Client: My target is a bacterial ChrR-like cupin domain-containing protein, and my design is an 81-residue minibinder. Where does it sit?

Target: MSRNLWRNPMTLAKRAFLIVIHIAWTMSTALGADTLSITKSDDIQWREYSGLPGVKMAVISGNPQEPRMYTIRVLFPPGVMSRPHWHPETRYVTVLKGTWWAGTGEKFDPNNTIPVPAGSFVEHPSHMVHYDGAKDEEVIVQISGIGPSATIFVNPADDPKNR

Starting binder: MEELERRLRRAEDLALEIGKESGFEEHARSIVEAFLERADSPEYIRYAIPILKQFAKDQAELLGVEPLTDEEYEAALEKPP

This is the structural model for those sequences.
């Protein structure tokens, strides 16, 4: 099979076939893309986030495992904080409820955190090590990024999936 | 330690390969580079390899390509380049 299209140019039939496939693809994607999607707050399907007691997660749009934009929400009960970790993608966080306590660096220190109130926006750059969560009150954050996502801990013992 | 580092490089190469096939090479590179910054102990390398394996499997499934079985993946980690 030739890897050099200039030495083995497509025949007219092959070019016509490729044009038909391209048109079919564009028509198919256009037909599937026109629906308004509304997710009301009361309709959110919360699920347990394994490894952290009471933490819940909901997928709002997309899928964090797919190579495209996703949006999730995370609910931290009072007193629950993540341990130092990082993500391969930049994450964009909006605080929806409560005060989110944000820390950076590889040493977990709940007293070395910045209070981030509801309405605030936080950007976690790709590879930046952080830890965060709730102190006195329940916190809900919304997170968007471009997948595939992963959560990778500085200390492997802190990863609930590494038990 | 030399054996673990070789296995890590193979796991990274496999993750980059699927990223190239999918057209998401930059994203795969971001994951690999993050591990290069931190994979400085045998404990962390043993932690990193399953993560890279799961990434490669997930990417293959999303692309409709048959992912390697556990046995095939292990054999790929042992192969010289």
């Amino acid at each position: 099979m030739s890897r050099n299209l200039w030495r083995n140019p497509m025949t007219l039939a092959k070019r016509a076939f490729l044009i038909v496939i391209h048109i079919a693809w564009t028509m198919s994607t256009a037909l599937g893309a026109d629906t308004l999607s509304i997710t009301k707050s009361d309709d959110i399907q919360w699920r347990e986030y394994s490894g952290l007691p009471g933490v819940k997660m909901a997928v709002i749009s997309g899928n964090p495992q797919e190579p495209r934009m996703y949006t999730i929400r995370v609910l931290f009960p009072p007193g629950v904080m993540s341990r130092p970790h990082w993500h391969p993608e930049t994450r964009y966080v909006t605080v929806l409820k409560g005060t989110w306590w944000a820390g950076t660096g590889e040493k977990f220190d709940p007293n070395n955190t910045i209070p981030v109130p509801a309405g605030s926006f936080v950007e976690h750059p790709s590879h930046m090590v952080h830890y965060d969560g709730a102190k006195d009150e329940e916190v809900i954050v919304q997170i968007s990024g471009i997948g595939p996502s992963a959560t990778i801990f500085v200390n492997p013992a802190d990863d609930p999936k590494n038990r | 330690m030399e054996e673990l580092e070789r296995r890590l490089r193979r796991a990274e190469d496999l993750a980059l390969e699927i990223g190239k096939e999918s057209g998401f090479e930059e994203h795969a590179r971001s994951i690999v580079e993050a591990f290069l910054e931190r994979a400085d102990s045998p404990e962390y390398i043993r932690y990193a390899i399953p993560i890279l394996k799961q990434f490669a499997k997930d990417q293959a499934e999303l692309l409709g390509v048959e992912p390697l079985t556990d046995e095939e993946y292990e054999a790929a980690l042992e192969k010289p380049p």

Consultant: Its second and third helices lie across target loops, around Trp86, Pro88, His127, Pro148 and Ile152. All structures and binding outcomes here are predictions, with no measurements behind them.

Client: What would you expect from a first trial of p.Phe55Tyr, p.Lys57Asp and p.Leu62Trp in the binder?

Consultant: Expect much stronger binding. In helix 3, Trp62 keeps leucine's contact with target Glu66 and adds Pro67 and Arg68. Tyr55 still meets target Pro148, and position 57 remains without a steady partner. The broad indole may explain the gain, though it isn't tested alone. This becomes the incumbent, the best design so far and the base for further substitutions.

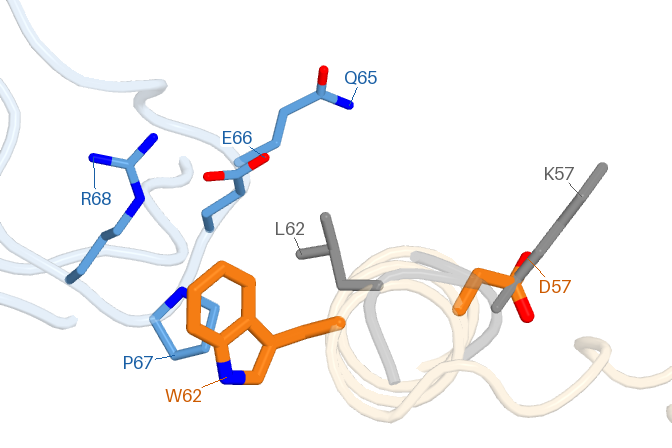
Binder p.Leu62Trp and p.Lys57Asp with target Glu66, Pro67 and Arg68; old side chains are gray, new ones orange and target residues blue. Here and below, any dashes link polar atoms that lie close in one sampled model; the discussion ignores those that don't recur across predictions.

Client: Would p.Arg38Tyr compromise the hold?

Consultant: Yes, severely, in the prediction. This helix 2 position trades packing against target Trp86 for contact and a hydrogen bond with Glu106, and the binder shifts. A rigid ring may fit poorly where flexible arginine lies.

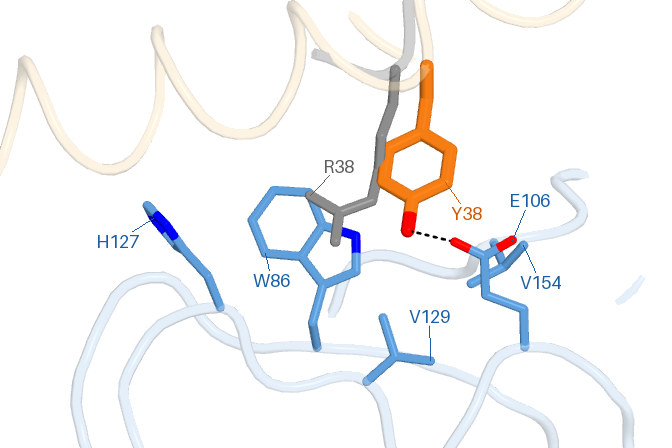
Binder p.Arg38Tyr with target Trp86, Glu106 and His127.

Client: Do p.Glu43Lys and p.Lys79Glu reduce affinity?

Consultant: Yes, predicted affinity falls sharply. Binder position 43 leaves target Pro156, while loop residue Glu79 only grazes target Arg3. Binder Leu68 gains contact with target Trp6, apparently too little compensation. Either charge reversal could be responsible.

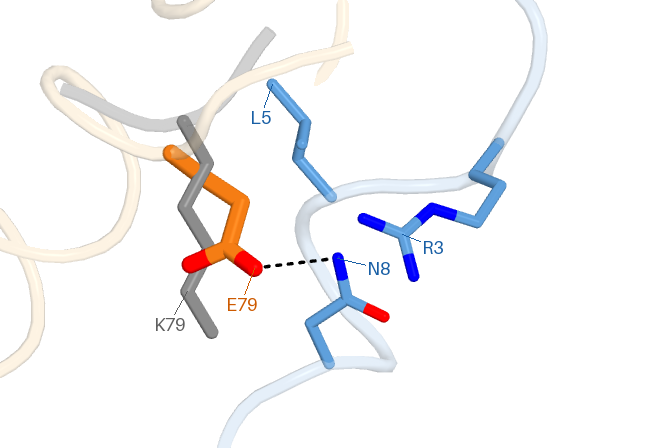
Binder p.Lys79Glu with target Arg3, Leu5 and Asn8, the old binder overlaid on the new pose.

Client: Are p.Val65Leu and p.Glu66Arg bad news for binding?

Consultant: No, predicted binding rises, and both join the incumbent. In the binder's loop, Val65 has no steady partner, but the longer leucine reaches target Trp6, Arg7 and Arg15; binder Arg66 merely brushes Trp6. Binder Leu14 also meets that tryptophan, Glu21 forms a salt bridge with target Arg7, and Phe24 reaches target Ile146. Engaging the target's N-terminal stretch plausibly helps.

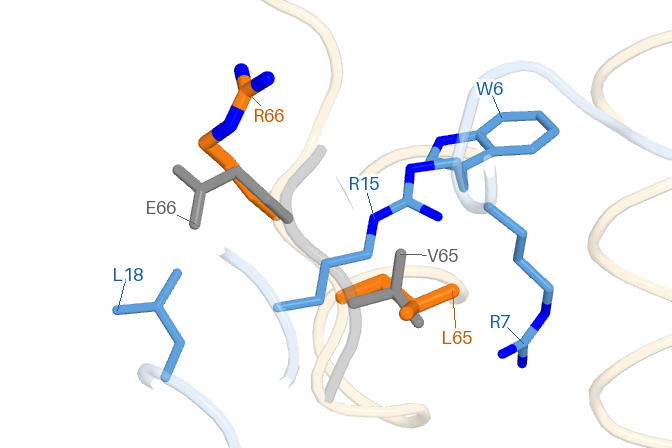
Binder p.Val65Leu and p.Glu66Arg with target Trp6, Arg7 and Arg15, the old binder overlaid on the new pose.

Client: Is p.Ser30Tyr neutral?

Consultant: No, it's predicted to be very detrimental. Ser30, in helix 2, hydrogen-bonds to target His127 and the Pro88 backbone. Tyrosine rests against His127 but keeps only the bond from its own backbone, and binder His27 loses its bonds to the target's Ile146 and Gly147 backbone. The spot seems to suit a small hydroxyl side chain.

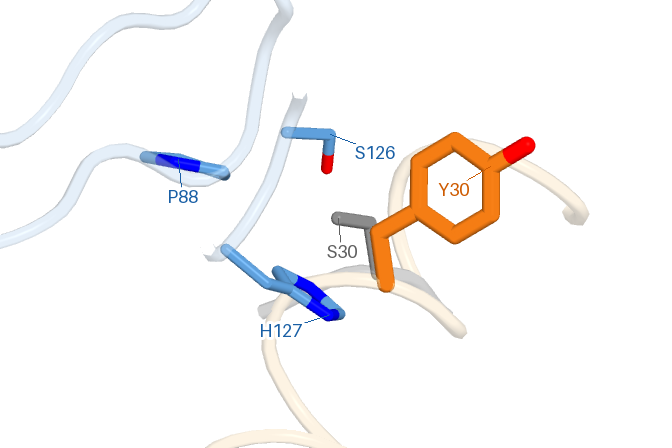
Binder p.Ser30Tyr with target Pro88, Ser126 and His127.

Client: Is a variant with p.Ser30Glu, p.Gln54Asp and p.Ala56Ser a poorer binder than the incumbent?

Consultant: Yes, far poorer, as modelled. Glu30 gains a hydrogen bond to target Ser126 but gives up serine's side-chain bonds, and binder His27 again loses its bonds. Asp54 and Ser56 only skim the target. Position 30 is the likeliest cause, given the previous trial.

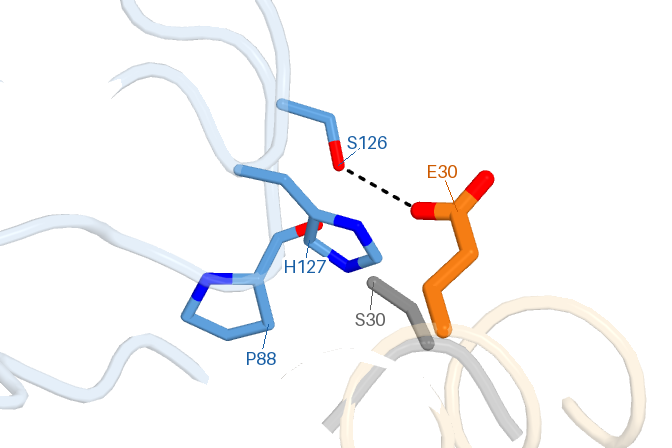
Binder p.Ser30Glu with target Pro88, Ser126 and His127.

Client: What would you expect from p.Glu43Lys alone?

Consultant: Expect weaker binding. Glu43 has no steady contact in this incumbent, and lysine hardly reaches target Asn155. Binder His27 loses its bond to target Gly147, but the local contacts don't explain the decline.

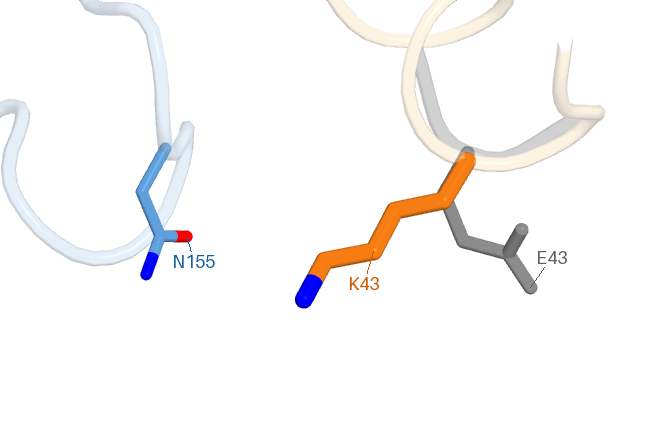
Binder p.Glu43Lys with target Asn155.

Client: Would p.Ser30Ala with p.Phe35Ala compromise the hold?

Consultant: Yes, the predicted hold weakens greatly. Ala30 loses serine's hydrogen bonds, and Ala35 cannot match phenylalanine's packing against target Trp86 and Ile152. Either loss could matter, and new contacts along helix 2 don't make up for them.

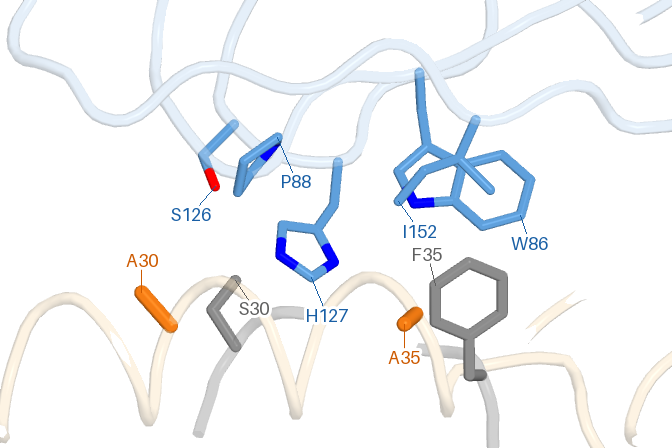
Binder p.Ser30Ala and p.Phe35Ala with target Trp86, Pro88, His127 and Ile152.

Client: Do p.Glu33Tyr, p.Ala34Asn and p.Leu68Phe reduce affinity?

Consultant: Yes, computed affinity drops steeply. Position 33 stays unengaged, and Asn34 keeps alanine's contacts while adding a hydrogen bond to target His127. However, Phe68 loses leucine's packing against target Leu5 and Trp6, and binder Leu65 also leaves Trp6. Disturbing that binder loop may outweigh the added bond.

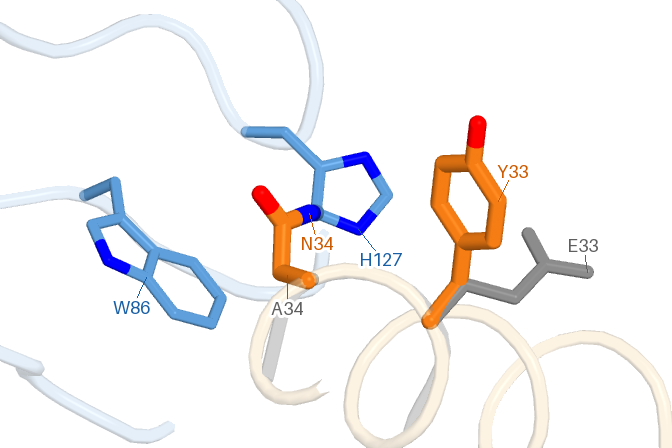
Binder p.Ala34Asn and p.Glu33Tyr with target Trp86 and His127, the old binder overlaid on the new pose.

Client: Are p.Leu36Ala and p.Gln59Leu bad news?

Consultant: No, predicted binding improves, and the incumbent takes both. Position 36 has no steady target contact either way. Leu59 meets target Pro67 and Pro148 as glutamine does, but a nonpolar side chain may suit those rings better. Binder Glu43 also regains target Pro156.

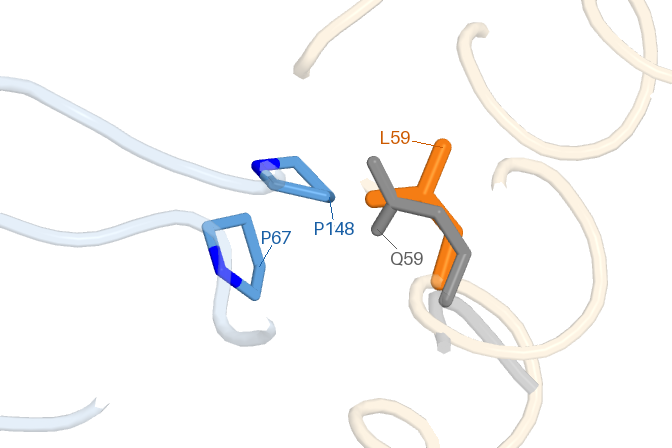
Binder p.Gln59Leu with target Pro67 and Pro148.

Client: Is p.Tyr55Ala neutral?

Consultant: No, it's detrimental in the prediction. Tyrosine lies against target Pro148 and alanine falls short, suggesting that this ring-to-ring packing is useful.

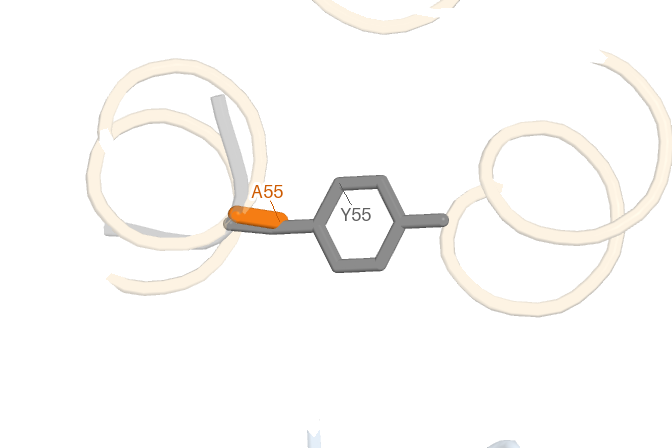
Binder p.Tyr55Ala, the old binder overlaid on the new pose, with no target residue close enough to draw.

Client: Do p.Ile31Thr and p.Tyr47His make a poorer binder than the incumbent?

Consultant: Yes, a much poorer one is predicted. Thr31 keeps target Pro88 but loses Trp86. His47 bonds to target Asn162, yet gives up tyrosine's packing against Ile152 and Phe153 and its hydrogen bonds to Asp159 and the Phe153 backbone. Both substitutions shrink the nonpolar surface, so both may contribute.

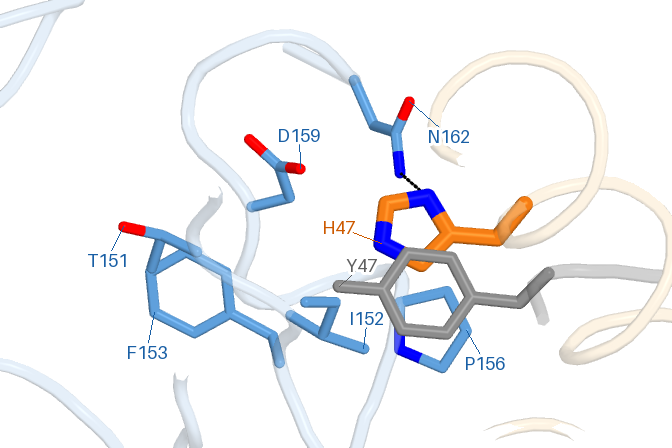
Binder p.Tyr47His with target Ile152, Phe153, Asp159 and Asn162.

Client: What would you expect from p.His27Tyr with p.Tyr47Asp?

Consultant: Expect far weaker binding. The variant cannot be placed reliably, so its contacts are unknown. Tyrosine might not fit histidine's place beside target Gly147, and aspartate would put a negative charge near target Asp159, but both ideas are conjecture.

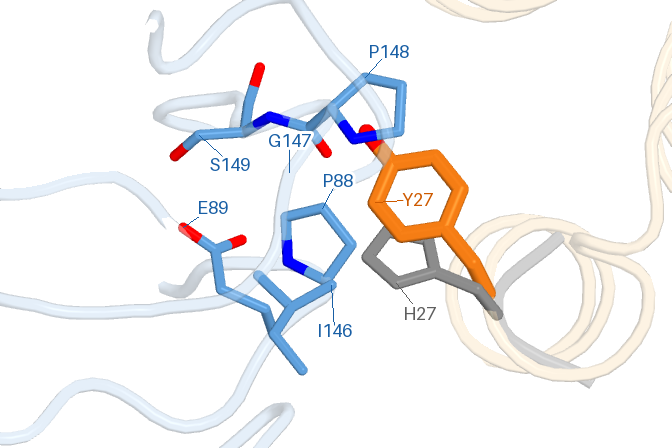
Binder p.His27Tyr with target Ile146, Gly147 and Pro148, the variant overlaid on the earlier pose.

Client: Would p.Phe24Met compromise the hold?

Consultant: Unlikely; the predicted hold tightens, making this the incumbent. Met24, in helix 2, keeps target Pro67 and releases Ile146, which binder His27 now packs against. Flexible methionine may let that histidine settle closer.

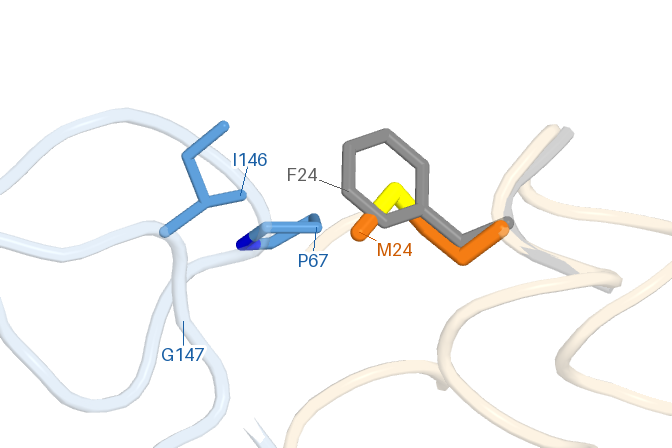
Binder p.Phe24Met with target Pro67, Ile146 and Gly147, the old binder overlaid on the new pose.

Client: Do p.Glu17Leu, p.Tyr44Phe and p.Ile51Pro reduce affinity?

Consultant: Yes, modelled affinity falls greatly. Leu17 loses glutamate's contacts with target Asn4 and Trp6, and Phe44 lacks the hydroxyl that bonds to target Phe153. Pro51 still touches target Ile152, but proline may distort helix 3, which would fit the binder's shifted position. The causes can't be separated.

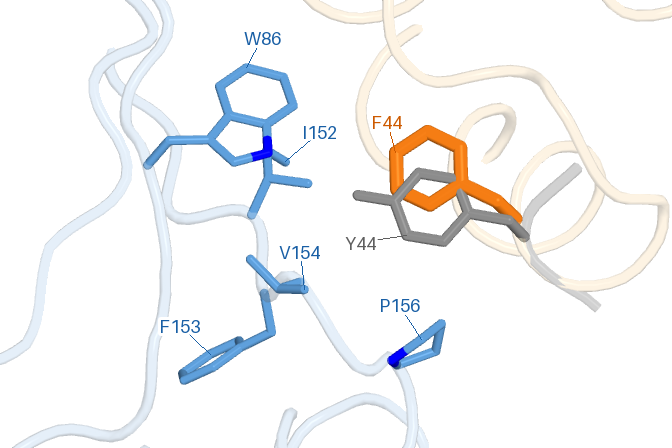
Binder p.Tyr44Phe with target Ile152, Phe153 and Pro156.

Client: Are p.Glu21Trp, p.Phe35Gly and p.Ala76Tyr bad news?

Consultant: Yes, predicted binding suffers. Trp21 forfeits the salt bridge to target Arg7 and the hydrogen bond to Asn4. Gly35 removes the ring that meets target Trp86 and Ile152, and may loosen helix 2. Tyr76 finds no steady partner.

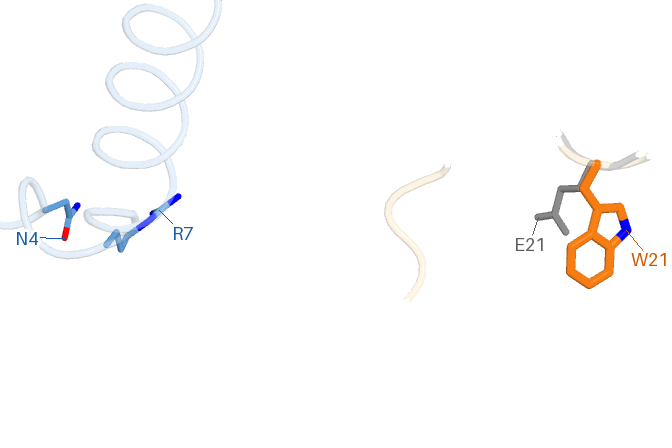
Binder p.Glu21Trp with target Asn4 and Arg7.

Client: Are p.Tyr44Leu, p.Asp58Phe and p.Glu72Ile neutral together?

Consultant: Yes, they're predicted to be roughly neutral, so the incumbent stays. Leu44 keeps target Pro156 and Phe58 keeps target Gln65 and Pro148, though each loses a hydrogen bond. Ile72 just brushes target Leu5. Those bonds may be dispensable, or nonpolar packing may offset their loss.

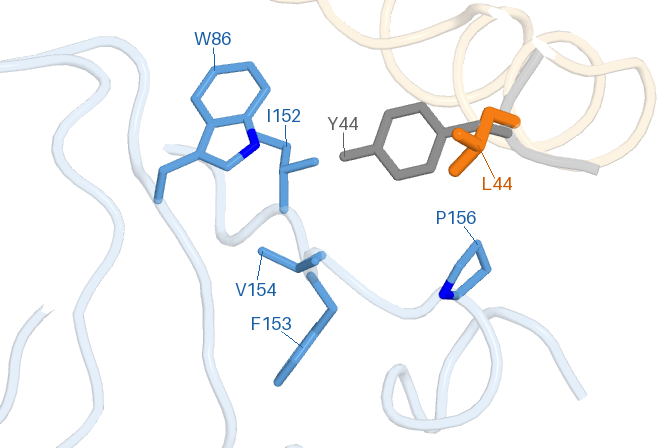
Binder p.Tyr44Leu with target Ile152, Phe153 and Pro156.

Client: Which design is best overall?

Consultant: The one carrying p.Phe24Met, p.Leu36Ala, p.Phe55Tyr, p.Lys57Asp, p.Gln59Leu, p.Leu62Trp, p.Val65Leu and p.Glu66Arg. It is predicted to bind far better than the start, with a confidently modelled interface.

Final binder: MEELERRLRRAEDLALEIGKESGMEEHARSIVEAFAERADSPEYIRYAIPILKQYADDLAEWLGLRPLTDEEYEAALEKPP

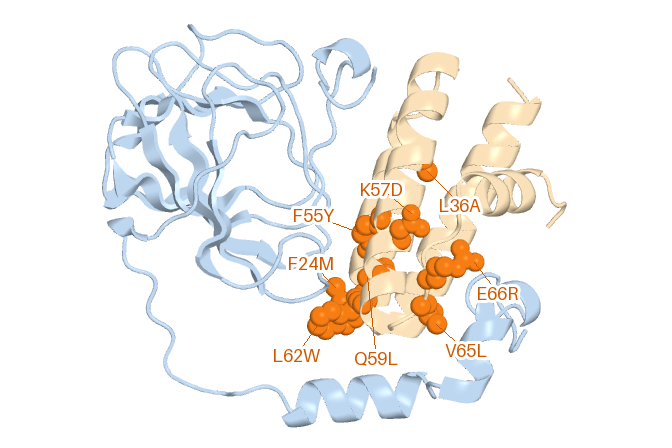
The final complex, with the target pale blue, the binder pale orange and side chains that differ from the start as orange spheres.

Client: So what does this target want from a binder?

Consultant: In helix 2, the predictions favor small, polar Ser30 beside target Pro88 and His127, His27 bonding to the target backbone, and methionine over phenylalanine at 24. Binder Ile31, Phe35 and Arg38 cover target Trp86. In helix 3, they favor Tyr47 for both packing and hydrogen bonds, an aromatic ring at 55, and Leu59 and Trp62 against the target's prolines. Binder Glu21 pairs with target Arg7, while leucines at 65 and 68 cover target Trp6.

They disfavor tyrosine at binder positions 30 or 38, lysine at 43 and alanine at 55. Those lessons and Met24 rest on single substitutions. The others are inferred from combined changes, as is the advice to keep proline and glycine out of the contacting helices.